# A nanobody against a Microvirus nonstructural protein

Target, the nonstructural protein from Microvirus: MKCGVFSIYDSAAGVFTAPTIDVTDVSAKRSFSQAVNNAGSVMGFKPSDFSLYRVGFFDVENGSIEPCVPPVQIVSADRCMKVVIDDEV

Starting nanobody, numbered sequentially like the target rather than by an antibody scheme: QVQLQESGGGLVQAGGSLRLSCAASGSSIILNFVTWYRQAPGKQREWVATMRSASGIEYASSVEGRFTLSRDNAKNTVYLQMNSLKPEDTAVYYCNLLAGFQFYWGQGTQVTVSS

In silico complex, binder last:
């Protein structure tokens, strides 16, 4: 089974955060959206600076890591604000 | 496993200064977001300041110009320097780490500003 390796890209700082593992892009997107909408989150304050990326895959059966080249953008934080994503056409 | 320990709170007269510390273990502050919140009695928790990088420090308008974030990467510690303190700054101050899409909280440190 291959899990996704996800990181938040901060375009103002030009860096990715420490990566984390999730089973699907949908699950990672949900977790990211919750973090963006958490009260006082900097991502909610400056949402255009932050995006969720899948940077690779991790194989739980053999420990292999495959990079995504280039990293795959999943969603921008500004598309996650409150319920705005659900209301966007 | 991830633990945050706040310190440096206390009682201070208006116009005074305090320096809060948030020491992290089990995760690095350098690659994650560290945020200070505060909560006064009977009020909702209020965002104070966030460190996203050395150049990506954000402050609430109520504290901008008076409070300063800094970090010591070797000690895995974030500092909140609070100057020109006012009675309305009285609250429990909490450190928060966002890592792996999970929020980790310290126990809080009390800051009391007397008039």

All structures and outcomes here are computed predictions, and none has been tested by experiment.

## CDR2 and the target's charged residues

The first variant changes nanobody Glu58 to Phe in CDR2, and computed binding stays about level. Glu58 lies against target Lys46, whereas the phenylalanine finds no lasting partner. Nearby, nanobody Arg52 picks up a contact with target Val42. The Lys46 contact appears dispensable, and the starting nanobody remains the best design so far.

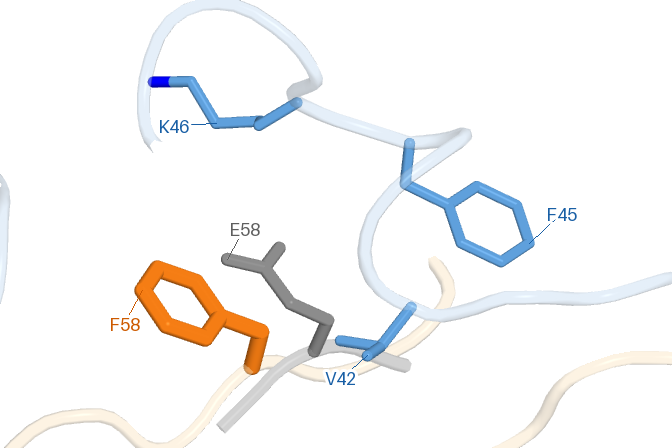
Glu58 to Phe beside target Val42, Phe45 and Lys46, with the old side chain in gray, the new one in orange and target residues in blue. Each close-up shows one of several predicted models, with close polar atoms joined by dashes; the discussion ignores those that don't recur across predictions.

With Arg52 to Pro in CDR2 and Phe101 to Val in CDR3, the nanobody is less likely to bind, by the model. Arg52 forms salt bridges with target Asp10 and Asp49 and rests on Phe50. Phe101 sits among target Ile8, Thr20, Ser31, Phe32 and Leu52, a largely hydrophobic pocket between strands and a helix. The variant cannot be placed reliably on the target, so its contacts are unknown. Proline removes a charge and constrains the backbone, while valine offers much less surface than a ring, and either could be responsible.

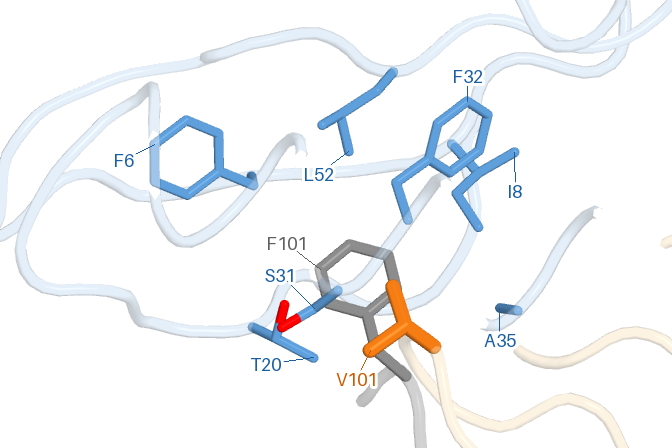
Phe101 to Val, with target Ile8, Thr20, Ser31, Phe32 and Leu52 among the surrounding residues.

Arg52 to Asn, on its own, leaves the modelled interaction about as strong as before. The short, neutral asparagine gives up the salt bridges and only grazes target Asp10 and Ala13, and nanobody Phe101 loses touch with target Phe32. Salt bridges near a protein surface often contribute little, because the charges must shed water to pair, and that may apply here. Arg52 is retained.

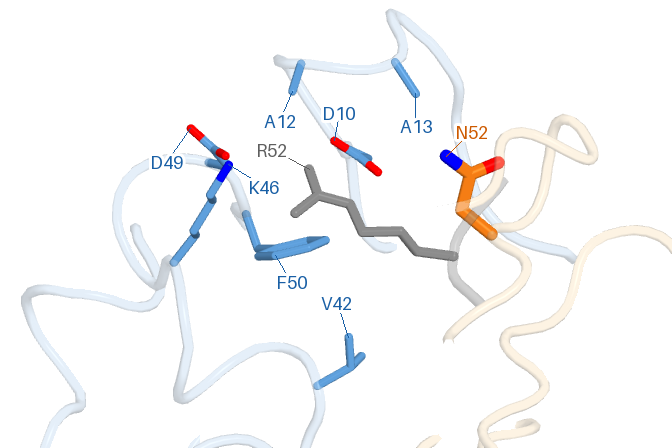
Arg52 to Asn near target Asp10, Ala13, Asp49 and Phe50.

## CDR3 near target Met43 and Thr20

Computed binding goes down when Leu98 to Asp is introduced in CDR3. The leucine makes only light contact with target Ala35 and Met43, and the model gives no dependable arrangement for the aspartate variant. A plausible reason is that a carboxylate is costly to bury beside these nonpolar side chains, even at a position that does little packing.

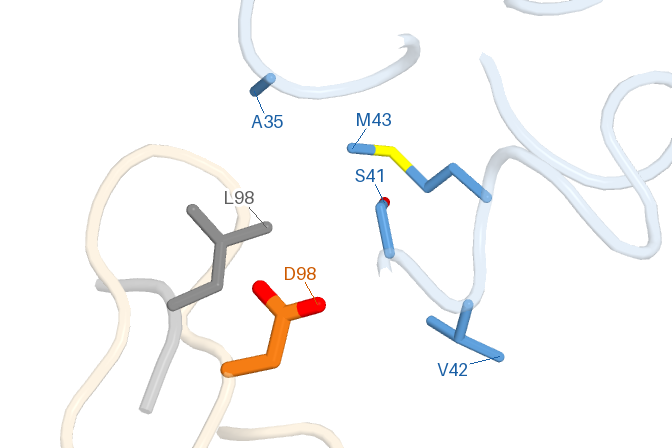
Leu98 to Asp beside target Ala35, Ser41, Val42 and Met43.

Gly100 to Tyr, also in CDR3, brings a predicted loss. The glycine just brushes target Thr20, and with tyrosine in its place the docking becomes uncertain. There may be no room for a ring, or the loop may rely on glycine's backbone freedom to direct the neighboring Phe101 into its pocket.

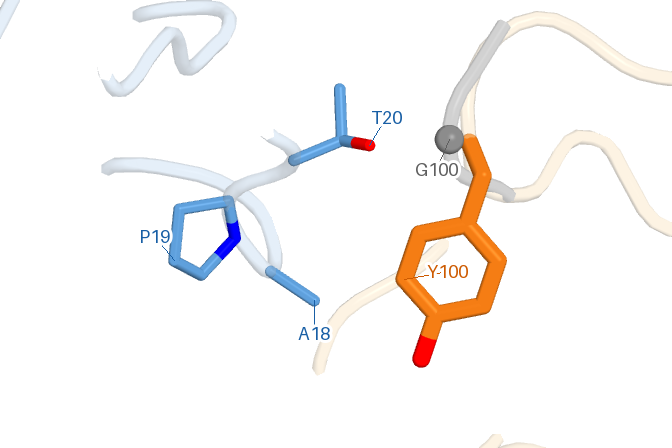
Gly100 to Tyr next to target Ala18, Pro19 and Thr20.

The next variant combines Gly100 to Pro with Phe101 to Asn, and the modelled interaction gets weaker. No trustworthy complex emerges to show what becomes of the contacts with target Thr20 and the pocket. Proline stiffens the loop, and asparagine offers a polar amide to a mostly nonpolar site, but their effects cannot be separated. The nanobody keeps Leu98, Gly100 and Phe101.

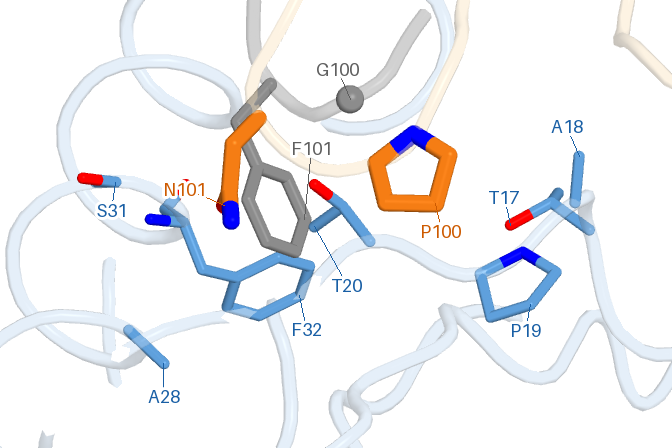
Gly100 to Pro and Phe101 to Asn near target Ala18, Thr20, Ser31 and Phe32.

## The hydrophobic surface around target Ile8

Phe33 to Tyr in CDR1, together with Glu58 to Asp in CDR2, produces no clear predicted gain or loss. Phe33 lies against target Ile8, Thr17, Val42, Met43 and Phe50. Tyrosine keeps Thr17, Val42 and Phe50 and forms a hydrogen bond to target Asp10, but lets go of Ile8 and Met43. The shorter Asp58 no longer holds target Lys46, and nanobody Arg52 loses its packing against target Asp49. The new hydrogen bond may simply offset what is given up, and neither mutation is carried forward.

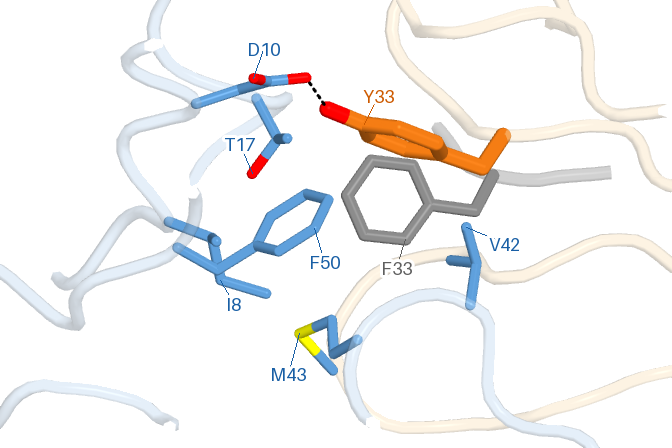
Phe33 to Tyr among target Ile8, Asp10, Thr17, Val42, Met43 and Phe50.

After Phe101 to Met, the nanobody is about as likely to bind as before, by the model. Methionine preserves the contacts with target Ile8, Ser31, Phe32 and Leu52, dropping only Thr20. This suggests that the pocket accepts a large, flexible hydrophobic side chain about as readily as an aromatic one. Phe101 stays in place.

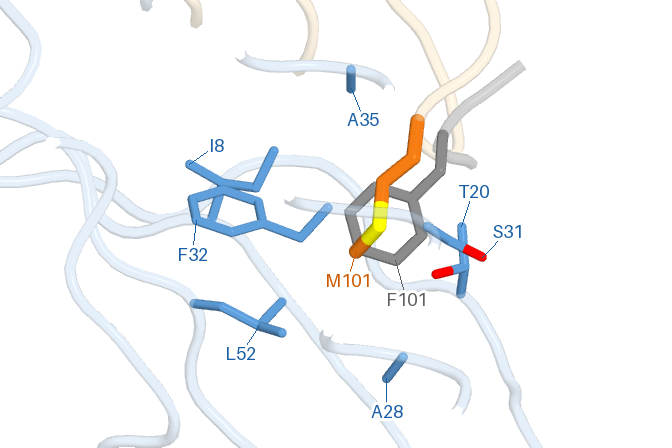
Phe101 to Met in the pocket lined by target Ile8, Thr20, Ser31, Phe32 and Leu52.

Pairing Leu98 to Arg with Phe101 to Lys causes a large predicted loss. The original residues face target Ala35 and Met43 and the Ile8 pocket, respectively, and the model cannot settle on a position for the altered nanobody. Lysine is similar in length to the tolerated methionine but ends in a charge. Burying that charge, the arginine's or both is a likely cause. The starting nanobody is still the best design so far.

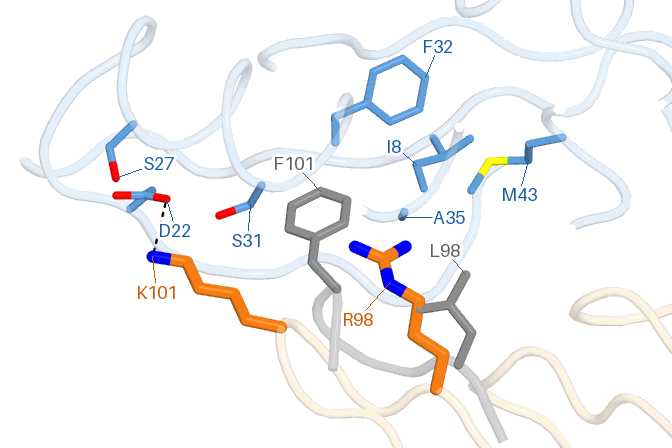
Leu98 to Arg and Phe101 to Lys near target Ile8, Ser31, Phe32, Ala35 and Met43.

## The target's loops

With Ser55 to Asp and Gly56 to Tyr in CDR2, computed binding goes up sharply. Neither original residue has a lasting contact with the target, and Asp55 has none either. Tyr56, however, lies across target Ala12 and Ala13, and nanobody Ser53 now meets target Val15. Small alanines leave a surface that a flat ring can cover, so the tyrosine is the more likely contributor, although this variant alone cannot establish that. Both mutations enter the best design so far.

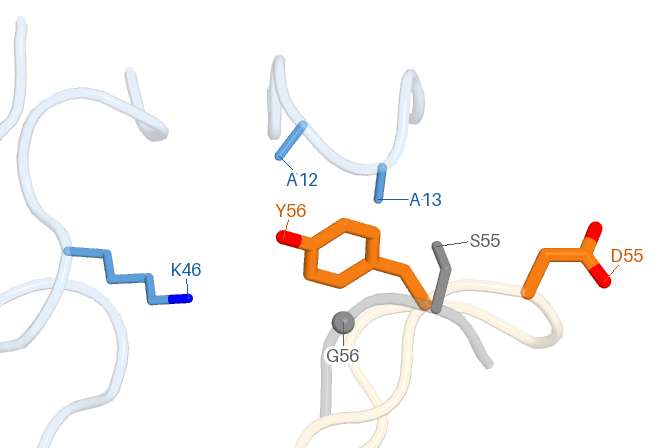
Ser55 to Asp and Gly56 to Tyr, shown with target Ala12, Ala13 and Lys46.

On that background, Phe103 to Ile in CDR3 makes the modelled interaction stronger. The phenylalanine contacts target Ala35, Asn38 and Ser41, and isoleucine keeps only Asn38 and Ser41. Meanwhile, nanobody Asn96 gains a hydrogen bond to the backbone of target Gly40, and framework Trp105 comes to rest against the same glycine. The smaller side chain may let this target loop settle closer to the nanobody. Ile103 is carried forward.

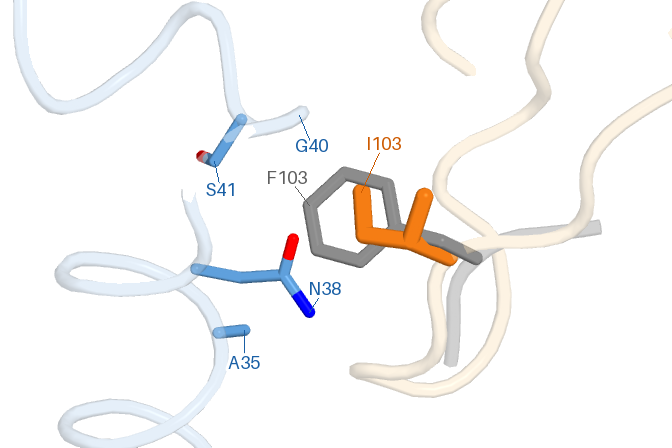
Phe103 to Ile beside target Ala35, Asn38, Gly40 and Ser41.

Leu31 to Gly in CDR1 gives a predicted gain. Leucine both touches target Ala18 and shares a backbone-to-backbone hydrogen bond with it, and glycine keeps just the hydrogen bond. Target Val42 also changes partners, leaving nanobody Phe33 for Thr35. These contacts do not clearly explain the gain, though a more flexible backbone might form the bond with less strain. Gly31 joins the best design so far.

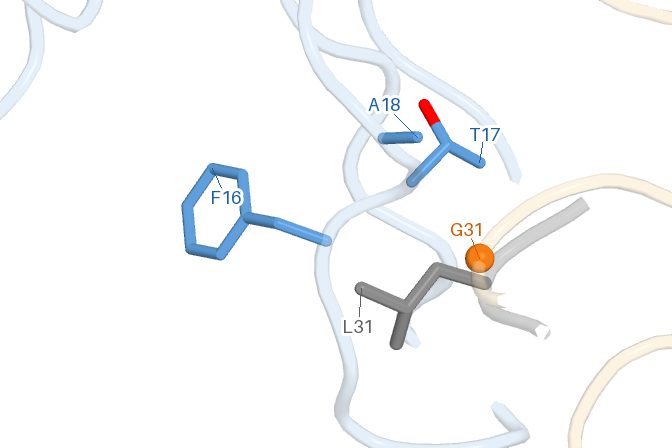
Leu31 to Gly alongside target Phe16, Thr17 and Ala18.

## Target Ala12, Ala13, Ser41 and Ala18

Computed binding holds steady with Tyr56 to Phe. The phenylalanine covers target Ala12 and Ala13 just as tyrosine does, which implies that the hydroxyl adds little. The design keeps Tyr56.

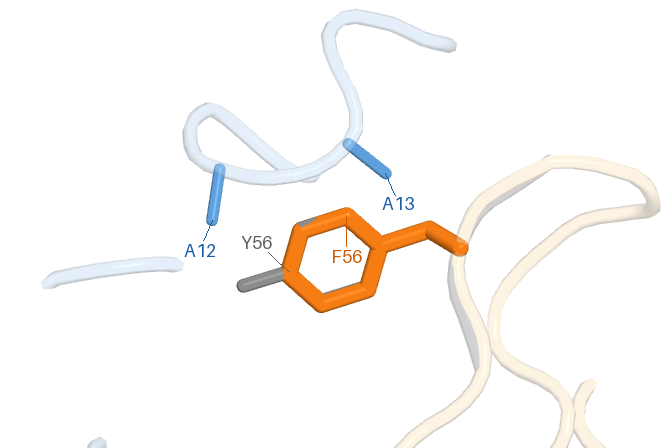
Tyr56 to Phe against target Ala12 and Ala13.

Tyr56 to Val leaves the nanobody less likely to bind, by the model. Valine reaches target Ala13 but not Ala12. Other nanobody contacts shift too: Phe33 trades target Met43 for Val42, Thr35 loses Val42, and Tyr37 gains target Phe45. Nanobody Arg52 also comes close to the like charge of target Lys46. A small hydrophobic side chain seems unable to replace the ring's broad coverage, and the mutation is dropped.

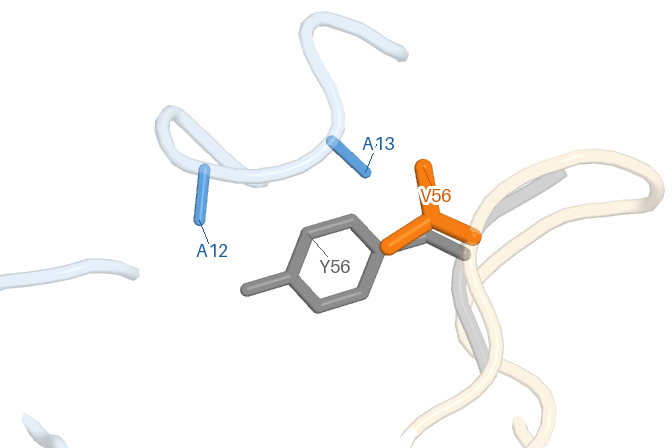
Tyr56 to Val facing target Ala12 and Ala13.

Back in CDR3, Leu98 to Gln has no clear effect on the modelled interaction. In this design the leucine rests on target Met43, whereas glutamine lies against target Ser41 and forms hydrogen bonds to it and to the backbone of Val42. Nanobody Phe33 and Arg52 gain contact with target Val42, and Ile103 with Gly40. In exchange, Phe33 loses Met43, Thr35 loses Val42, and Tyr37 loses its hydrogen bond to the Gly40 backbone.

A neutral polar residue is therefore tolerated here. That points to charge as a possible problem with Asp98, although aspartate is also shorter and was tried in the starting design. Leu98 is retained.

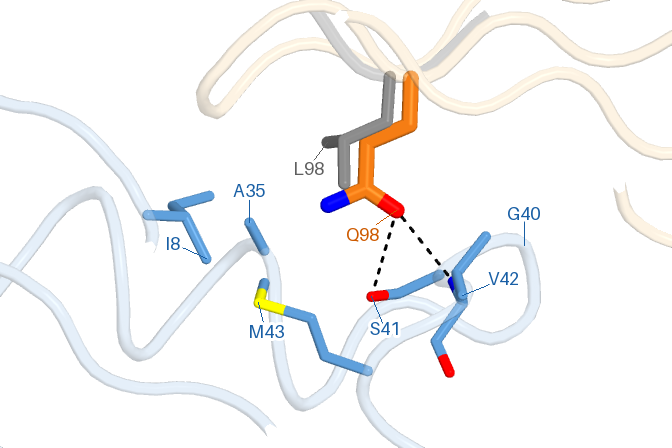
Leu98 to Gln near target Gly40, Ser41, Val42 and Met43.

When Tyr56 to Gly restores the original residue, computed binding goes down. Glycine loses target Ala12 and only skims Ala13, while target Val42 passes from nanobody Thr35 back to Phe33. Because Asp55 is still present, this variant shows that the tyrosine itself contributes to the predicted binding. Whether the aspartate also helps remains open, and Tyr56 stays.

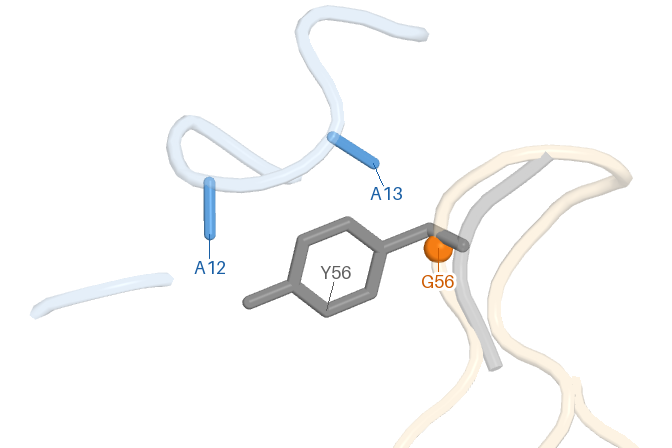
Tyr56 to Gly opposite target Ala12 and Ala13.

Ile30 to Leu in CDR1 leaves computed binding essentially unchanged. Both side chains make only glancing contact with target Ala18, so the difference in branching probably matters little. Ile30 is kept.

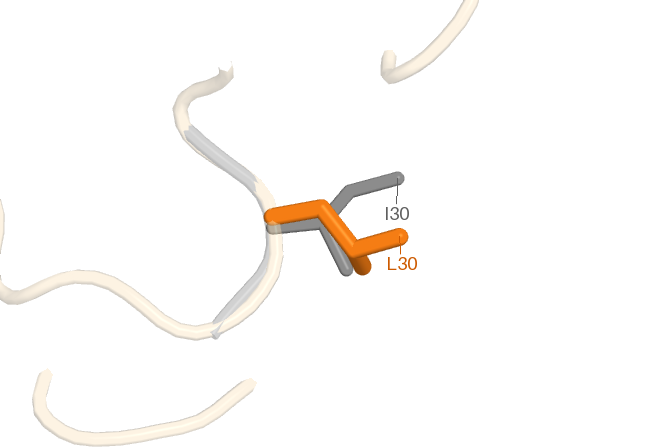
Ile30 to Leu, with no target residue near enough to be drawn.

## The complete interface

The best design overall carries Leu31 to Gly, Ser55 to Asp, Gly56 to Tyr and Phe103 to Ile. By the model, it is far more likely to bind than the starting nanobody, and its interface is predicted with confidence.

Final nanobody: QVQLQESGGGLVQAGGSLRLSCAASGSSIIGNFVTWYRQAPGKQREWVATMRSADYIEYASSVEGRFTLSRDNAKNTVYLQMNSLKPEDTAVYYCNLLAGFQIYWGQGTQVTVSS

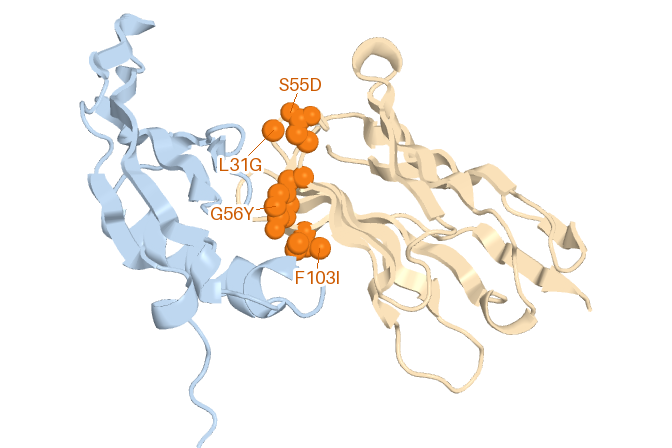
The whole final complex, with the target in pale blue, the nanobody in pale orange and side chains that differ from the start as orange spheres.

The predictions favor a binder that covers this target's nonpolar surfaces. Nanobody position 101 suits a large hydrophobic residue, Phe or Met, in the pocket where Phe101 meets target Phe6, Ile8, Thr20, Ser31, Phe32 and Leu52. Position 56 suits an aromatic ring, Tyr or Phe, spanning target Ala12 and Ala13. Nanobody Phe33 covers target Thr17, Met43 and Phe50. Thr35 and Thr50 against target Val42, and Trp47 against target Phe45, complete this surface, though those three were never varied.

Near the target's backbone, the model prefers smaller side chains at two nanobody positions. Gly31 preserves the hydrogen bond to target Ala18. Ile103 sits by the loop containing target Gly40, whose backbone forms hydrogen bonds with nanobody Tyr37 and Asn96 and which also touches Trp105. Position 98 accepts Leu or Gln, while the Arg52 salt bridges and the Glu58 contact appear optional in the starting design.

The predictions argue against Val or Gly at nanobody position 56, Asp at 98 and Tyr at 100. On the weaker evidence of paired mutations, they also discourage Pro at 52 or 100, Arg at 98, and small, polar or charged residues at 101.